# Editing a helical minibinder against a DUF4145 domain

The site on this DUF4145 domain-containing protein from Burkholderiaceae poses a mixed chemical problem. Aromatic and aliphatic side chains lie among acidic and basic ones, so a binder has to cover greasy surface without burying charges that have no partner.

Target sequence: MAKWWLQSPIFGNPTLMICKEVYRALQNNQPHLAAMGVRAVLEQAMIDKIGGDRRSFSSNLNELYNQGHVSLLMRQRLESVLDVGSATIHRGHTPSESDLTTLVDIMEHVIESLYIHEPEVKRMAERVPPRPPSTAKSKKGSDEDP

Starting minibinder, 75 residues: NMPEKIKEELKQLMEELEKLPKTPFVLKFKIRELKLAIKLAKFKSADNPEEMKEIFKEAKGEVKKLKKEYKEAKQ

In silico complex, binder last:
């Protein structure tokens, strides 16, 4: 795998370190470790975004939703990831290739949303001229340019 | 412009990755990892032409390795 991915400090945050380990587990045919790893990635990403650990996956997910980072639909998807992780640990469930693909799809989407898309939108918004303060009689024509 | 040309070349490289068959299972997740890594690197280095050149050079090399692995797996 490329040196900039493995070695660059840009990709050395705890969440992305675990993400690399998930891909290692998948590439070594270790489905239980991969599924547990996806849960860990998502929980670390949630803890990073909410500014602290609420001491359980469910509590971290509730806070992530309450802070407005995820939709109700995405919250439900992340709860399903929790259920798969729990089944793997406690009931010896082996995720299918289809289940692992779905878990990785969710992981990748969350990583891209929180670490690429949110910062991109934030930077774009910083370049937009601020609205006039209060009830100034400005038109809305410049704030929705296609 | 050099950054926009490199961004287009990375886009084409991502399209090549999409066309690779994702069987066997191990190869599928090598492709998925490389795709995610390229997306993150492109975002993190968007304002640095020298980093963008390095990203493209290494990503191109990794795609060649994946194509070779795919050919060997099909034999």
């Amino acid at each position: 795998m490329a040196k900039w991915w493995l070695q660059s400090p840009i990709f050395g945050n705890p969440t992305l370190m675990i993400c690399k380990e998930v891909y290692r587990a998948l590439q070594n045919n270790q489905p239980h470790l991969a599924a547990m790893g996806v849960r860990a990635v998502l929980e670390q990403a949630m803890i990073d975004k909410i500014g602290g650990d609420r001491r359980s996956f469910s509590s971290n997910l509730n806070e992530l939703y309450n802070q407005g980072h995820v939709s109700l639909l995405m919250r439900q998807r992340l709860e399903s990831v929790l259920d798969v992780g729990s089944a793997t640990i406690h009931r010896g469930h082996t995720p299918s290739e289809s289940d692992l693909t779905t878990l990785v799809d969710i992981m990748e989407h969350v990583i891209e949303s929180l670490y690429i898309h949110e910062p991109e939108v934030k930077r774009m918004a910083e370049r937009v001229p601020p609205r006039p303060p209060s009830t100034a009689k400005s038109k809305k024509g410049s704030d929705e340019d296609p | 412009n050099m950054p926009e040309k490199i961004k287009e070349e990375l886009k084409q490289l991502m399209e090549e990755l999409e066309k690779l068959p994702k069987t066997p299972f191990v190869l599928k997740f090598k492709i998925r990892e490389l795709k995610l890594a390229i997306k993150l690197a492109k975002f993190k280095s968007a304002d640095n032409p020298e980093e963008m050149k390095e990203i493209f050079k290494e990503a191109k090399g990794e795609v060649k390795k994946l194509k070779k692995e795919y050919k060997e797996a099909k034999q």

All structures and binding outcomes here are computed predictions, with no affinity measurements behind them.

The starting binder lays helix 2 along the site, while helix 3 meets the target's N-terminus. Each candidate is built on the best design so far.

## F29H+R32N+D47W

In this binder, F29H+R32N+D47W is predicted to leave binding about the same. On helix 2, His29 keeps Phe29's packing against target Leu26 and Val104 and hydrogen-bonds to Thr101. Asn32 gives up Arg32's salt bridges to target Asp105 and Glu108, and loop residue Trp47 loses Asp47's bridge to target Arg123. Gains may offset losses, or the bridges may be worth little. The starting design stays.

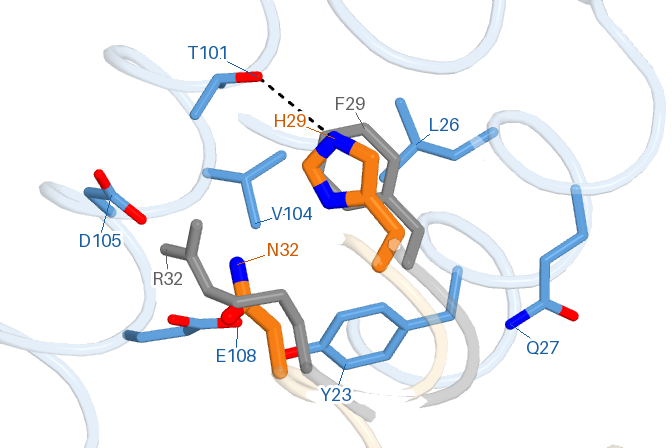
F29H and R32N near target Leu26, Thr101, Asp105 and Glu108, with old side chains gray, new ones orange and target residues blue. These views use one predicted model apiece and draw its polar contacts as dashes; only those that persist from model to model count as bonds in the text.

## F25Y+E33R+I55V

Against the starting design, this candidate's predicted binding is worse. Binder Glu33, midway along helix 2, pairs with target Arg24 and hydrogen-bonds to Trp5 and Gln27. Arg33 instead bonds to the backbone of target Leu6 and sits near positively charged Lys20. Binder Tyr25 loses target Leu100, and Val55 moves from target Trp4 to Trp5. Charge repulsion is a plausible cause, though no edit is isolated.

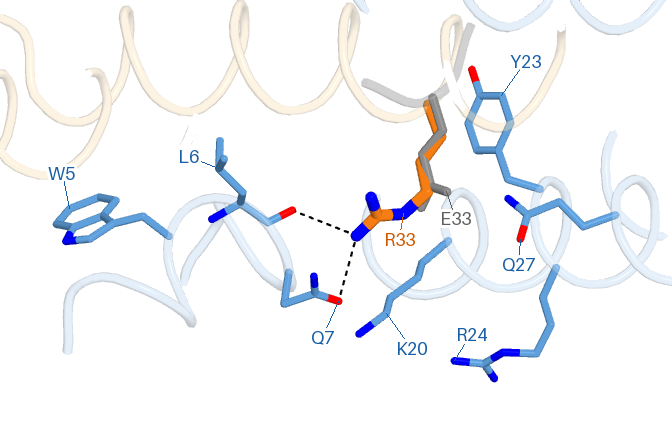
E33R among target Trp5, Leu6, Lys20, Arg24 and Gln27.

## K30V+K39L+E62H

The expected effect on affinity is strongly detrimental. Binder Val30 still touches target Gln27, but Leu39 cannot replace Lys39's salt bridge to target Glu112. On helix 3, His62 lies against target Trp4, where Glu62 holds Met1 and Ala2. Either loss could contribute.

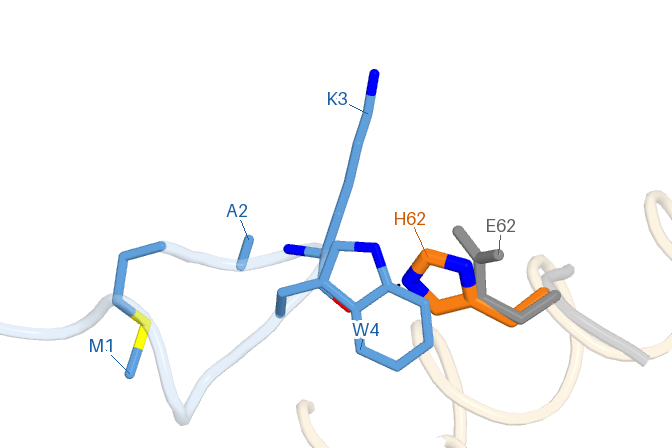
E62H beside target Met1, Ala2 and Trp4.

## E33L

The prediction is that E33L greatly weakens binding. Leucine cannot supply binder Glu33's polar bonds to target Trp5, Arg24 and Gln27. The candidate cannot be placed reliably on the target, so its new contacts are unknown, but that polar network probably helps position helix 2.

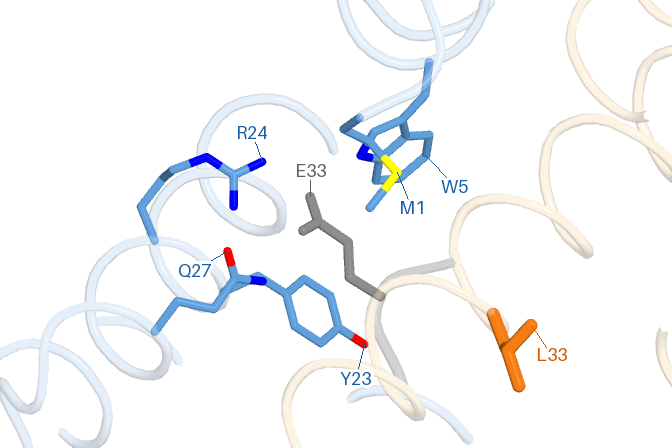
E33L laid onto the earlier design's pose, near target Trp5, Arg24 and Gln27.

## L40V

With L40V, recognition of the target is expected to deteriorate. On helix 2, Leu40 reaches a hydrophobic cluster of target Trp5, Phe11, Leu16, Ile111 and Ile116. Valine keeps only Trp5 and Phe11, suggesting that this position needs length as well as nonpolar character.

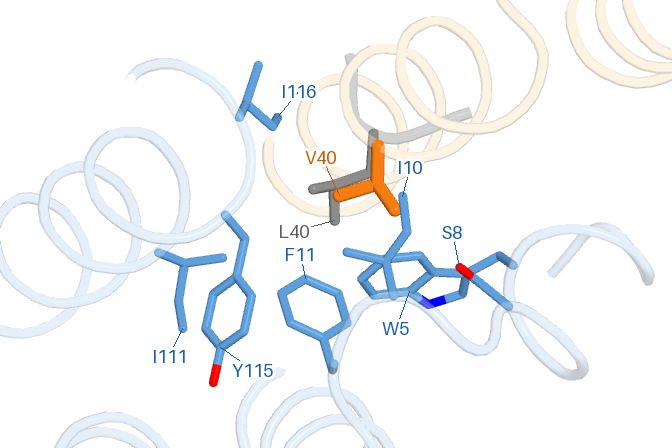
L40V facing target Trp5, Phe11, Ile111 and Ile116.

## E62F

The modeled complex suggests that E62F tightens binding. Binder Phe62 gives up glutamate's hydrogen bond to the backbone of target Ala2 but still rests against Met1 and Ala2, perhaps burying more nonpolar surface. Elsewhere, binder Phe25 gains target Leu26, binder Phe29 gains target Thr101, and binder Ile55 makes a backbone hydrogen bond with target Trp4. E62F is carried forward.

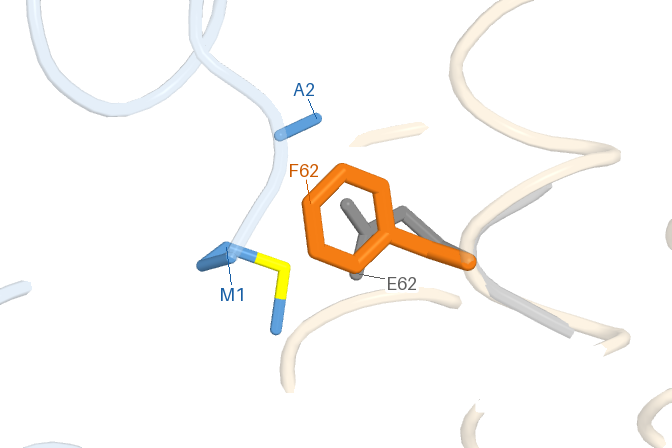
E62F beside target Met1 and Ala2.

## F25I

In this binder, F25I sharply reduces predicted binding. Near the start of helix 2, Phe25 spans target Leu26, Glu97 and Leu100, whereas isoleucine reaches only Glu97. In this pose, the smaller branched side chain seems unable to replace the ring's cover of the leucines.

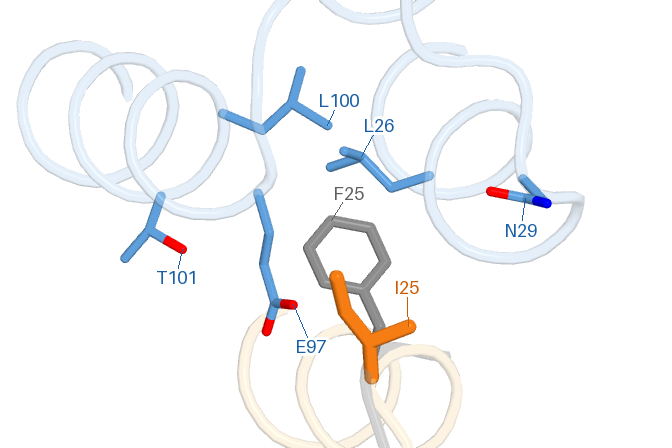
F25I near target Leu26, Glu97 and Leu100.

## L20M

Compared with the best design so far, L20M is computed to bind worse. Neither side chain at this binder loop position keeps contact with the target. Binder Ile55 loses its bond to target Trp4, and binder Phe62 loses target Ala2, but the local contacts do not explain why.

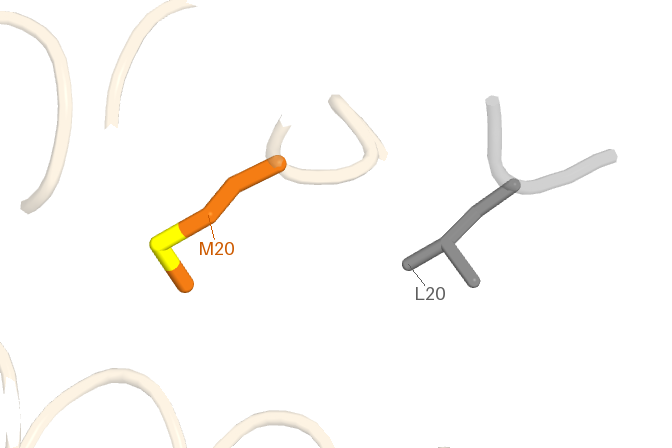
L20M with the old binder laid onto the new pose and no target residue close enough to draw.

## K28L+R32M+F62D

The predicted effect on affinity is severely detrimental. The edits remove binder Lys28's hydrogen bond to target Thr101, binder Arg32's salt bridges to target Asp105 and Glu108, and the ring covering target Met1 and Ala2. No dependable pose emerges, and the cost cannot be divided among the edits.

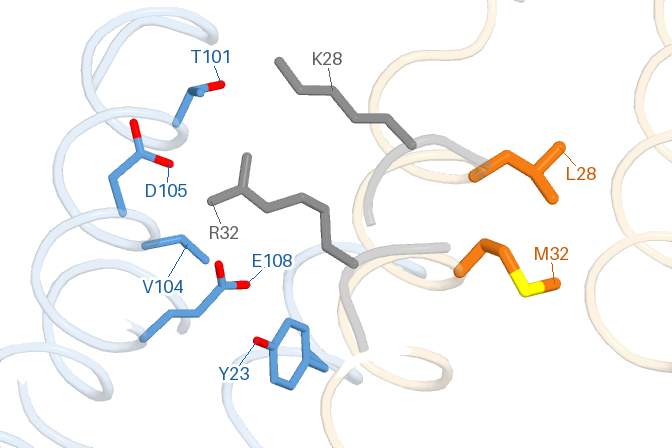
R32M and K28L laid onto the earlier design's pose, near target Thr101, Asp105 and Glu108.

## M2K

The expectation is that M2K weakens binding. On binder helix 1, neither Met2 nor Lys2 steadily touches the target. Helix 3 loses contacts with target Ala2 and Trp4, so the effect appears indirect and its cause is unclear.

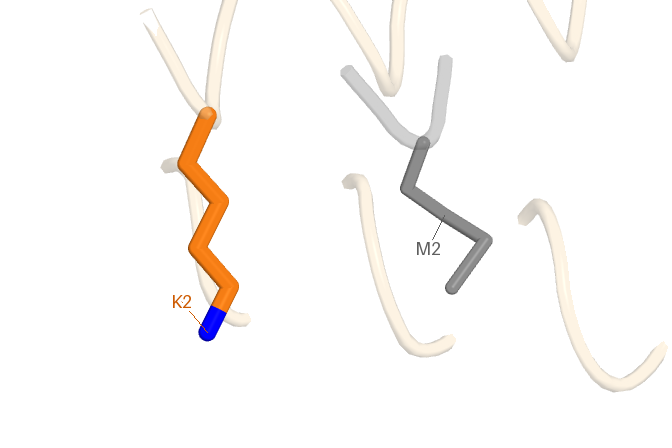
M2K with the old binder laid onto the new pose and no target residue within drawing range.

## A37K

Should A37K be made, recognition is predicted to deteriorate sharply. On helix 2, Ala37 tucks against target Trp4 and Trp5, while lysine only grazes Trp5 and Phe11. Binder Glu33 also loses its hydrogen bond to target Trp5. A long, charged side chain probably fits poorly against this close aromatic surface.

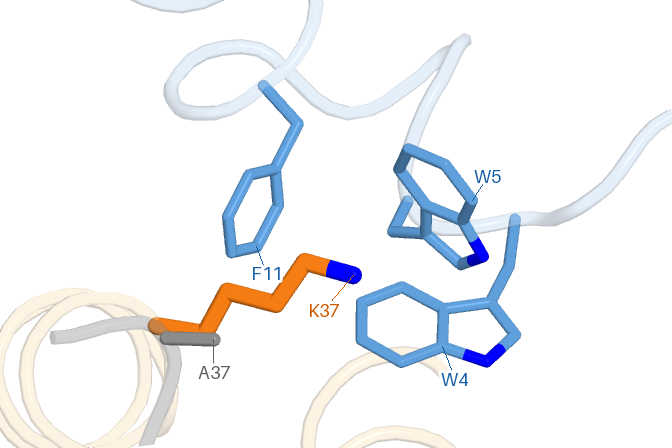
A37K beside target Trp4, Trp5 and Phe11.

## F25H+E33D+E58M

The modeled complex points to much looser binding. Binder His25 bonds to the backbone of target Leu26 but loses Leu100. The shorter Asp33 pairs with target Lys20 and drops the hydrogen bonds to Trp5 and Gln27. On helix 3, Met58 loses Glu58's hold on target Ala2, Lys3 and Trp4. Keeping the charge at position 33 evidently does not preserve its contacts here, though any of the edits could be costly.

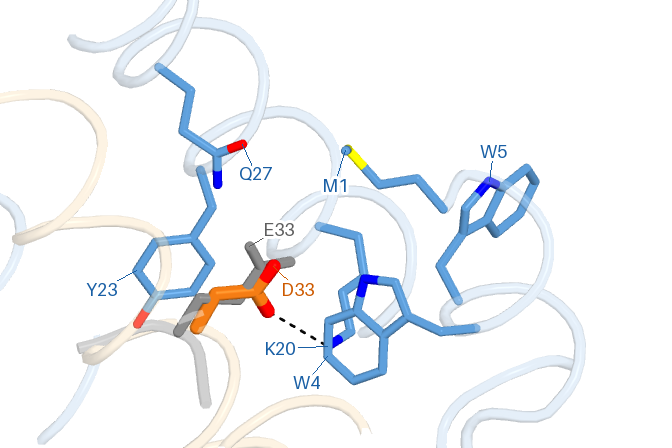
E33D among target Trp5, Lys20, Tyr23 and Gln27.

## E33S

In this binder, E33S greatly reduces computed binding. Serine keeps the hydrogen bond to target Trp5 and contact with Tyr23, but misses Gln27 and Met1. Together with the other replacements, this suggests that binder position 33 needs glutamate's reach along with its polar end.

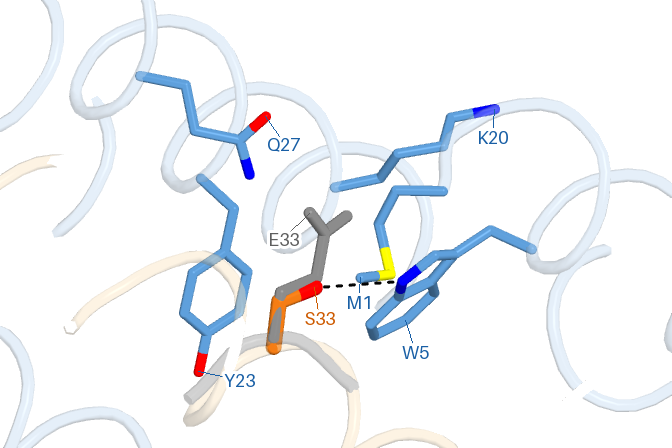
E33S near target Met1, Trp5, Tyr23 and Gln27.

## F62L

Against the best design so far, F62L is predicted to bind far worse. Binder Leu62 retains target Ala2 but loses Met1, as does binder Leu34 lose Met1. Hydrophobicity alone appears insufficient. Glutamate and phenylalanine both reach these two target residues, which leucine and histidine do not.

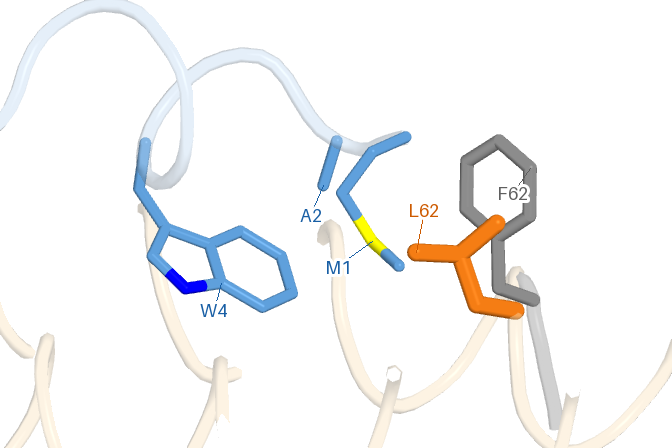
F62L beside target Met1, Ala2 and Trp4.

## F25I+K60E+K67E

The expected effect on affinity is beneficial. Binder Ile25 again touches only target Glu97, and helix 3 positions 60 and 67 have no stable target contact before or after. The pose shifts, however, bringing helix 1 onto a target loop: binder Lys5 meets target Pro9, and binder Ile6 meets Pro9 and Ile10. Binder Lys30 releases target Gln27, and binder Glu33 releases target Met1.

Since F25I alone fares badly, the two charge reversals together account for the rescue. They may act through overall electrostatics or helix packing, which the contacts cannot settle. All three edits are carried forward.

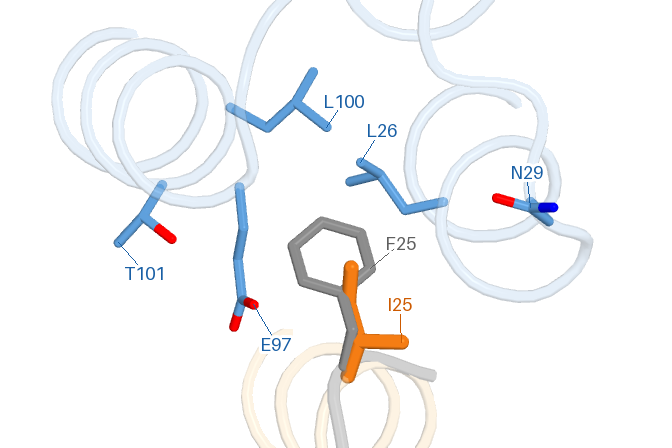
F25I with target Leu26, Glu97, Leu100 and Thr101.

## P24A+A37M+F43K

The prediction is that these helix 2 edits weaken binding greatly. Binder Phe43 lies across target Ile116, Pro119, Glu120 and Arg123, whereas lysine merely brushes Tyr115 and Ile116. Met37 touches target Ile10 in place of Phe11, and position 24 has no lasting contact either way. The pose shifts, and binder Lys5 and Ile6 leave the target loop. Lost aromatic packing and crowding at position 37 are both plausible causes. The edits are dropped.

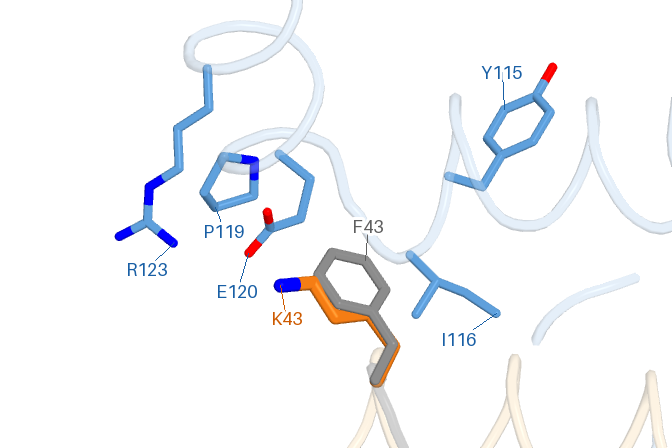
F43K near target Tyr115, Ile116, Pro119 and Arg123.

## The resulting design: F25I+K60E+E62F+K67E

The best design overall is predicted to bind far better than the start, with a confidently modeled interface.

Final sequence: NMPEKIKEELKQLMEELEKLPKTPIVLKFKIRELKLAIKLAKFKSADNPEEMKEIFKEAEGFVKKLEKEYKEAKQ

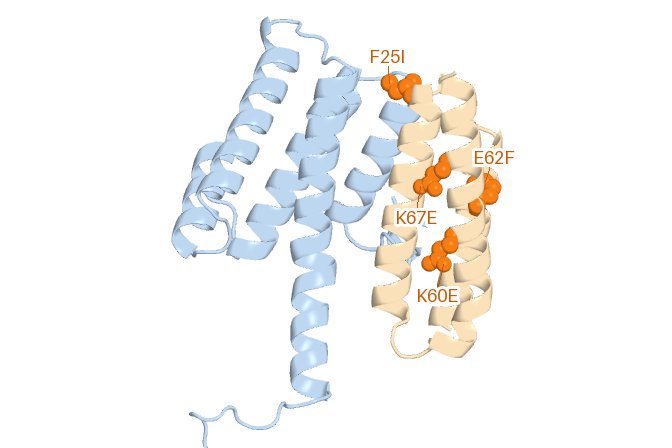
The whole final complex, with the target pale blue, the binder pale orange and side chains that differ from the start as orange spheres.

## What this target wants from a binder

The predictions favor a helix with nonpolar side chains sized to each patch. Binder Phe29 covers target Leu26 and Val104, and binder Leu36 meets target Tyr23 and Ile111. Position 40 benefits from leucine's reach toward target Leu16 and Ile116. A small alanine suits position 37, and a ring at 43 probably suits the surface around target Pro119.

Among polar positions, binder Glu33 has the clearest support, and in the final model it engages target Arg24 and Gln27. Binder Lys28, Arg32 and Lys39 complement target Glu97, Asp105, Glu108 and Glu112, although none is tested alone and one candidate loses Arg32 without a net cost.

The preferred edges depend on pose. Phe62 helps while helix 3 faces the target's N-terminus, but it is absent from the final interface, where helix 1 covers target Ser8, Pro9 and Ile10. The predictions favor glutamates at binder positions 60 and 67 alongside Ile25, and disfavor Ile25 without them. They also argue against replacing Glu33, shortening Leu40, putting a long side chain at 37, or assuming that positions away from the interface are free to change.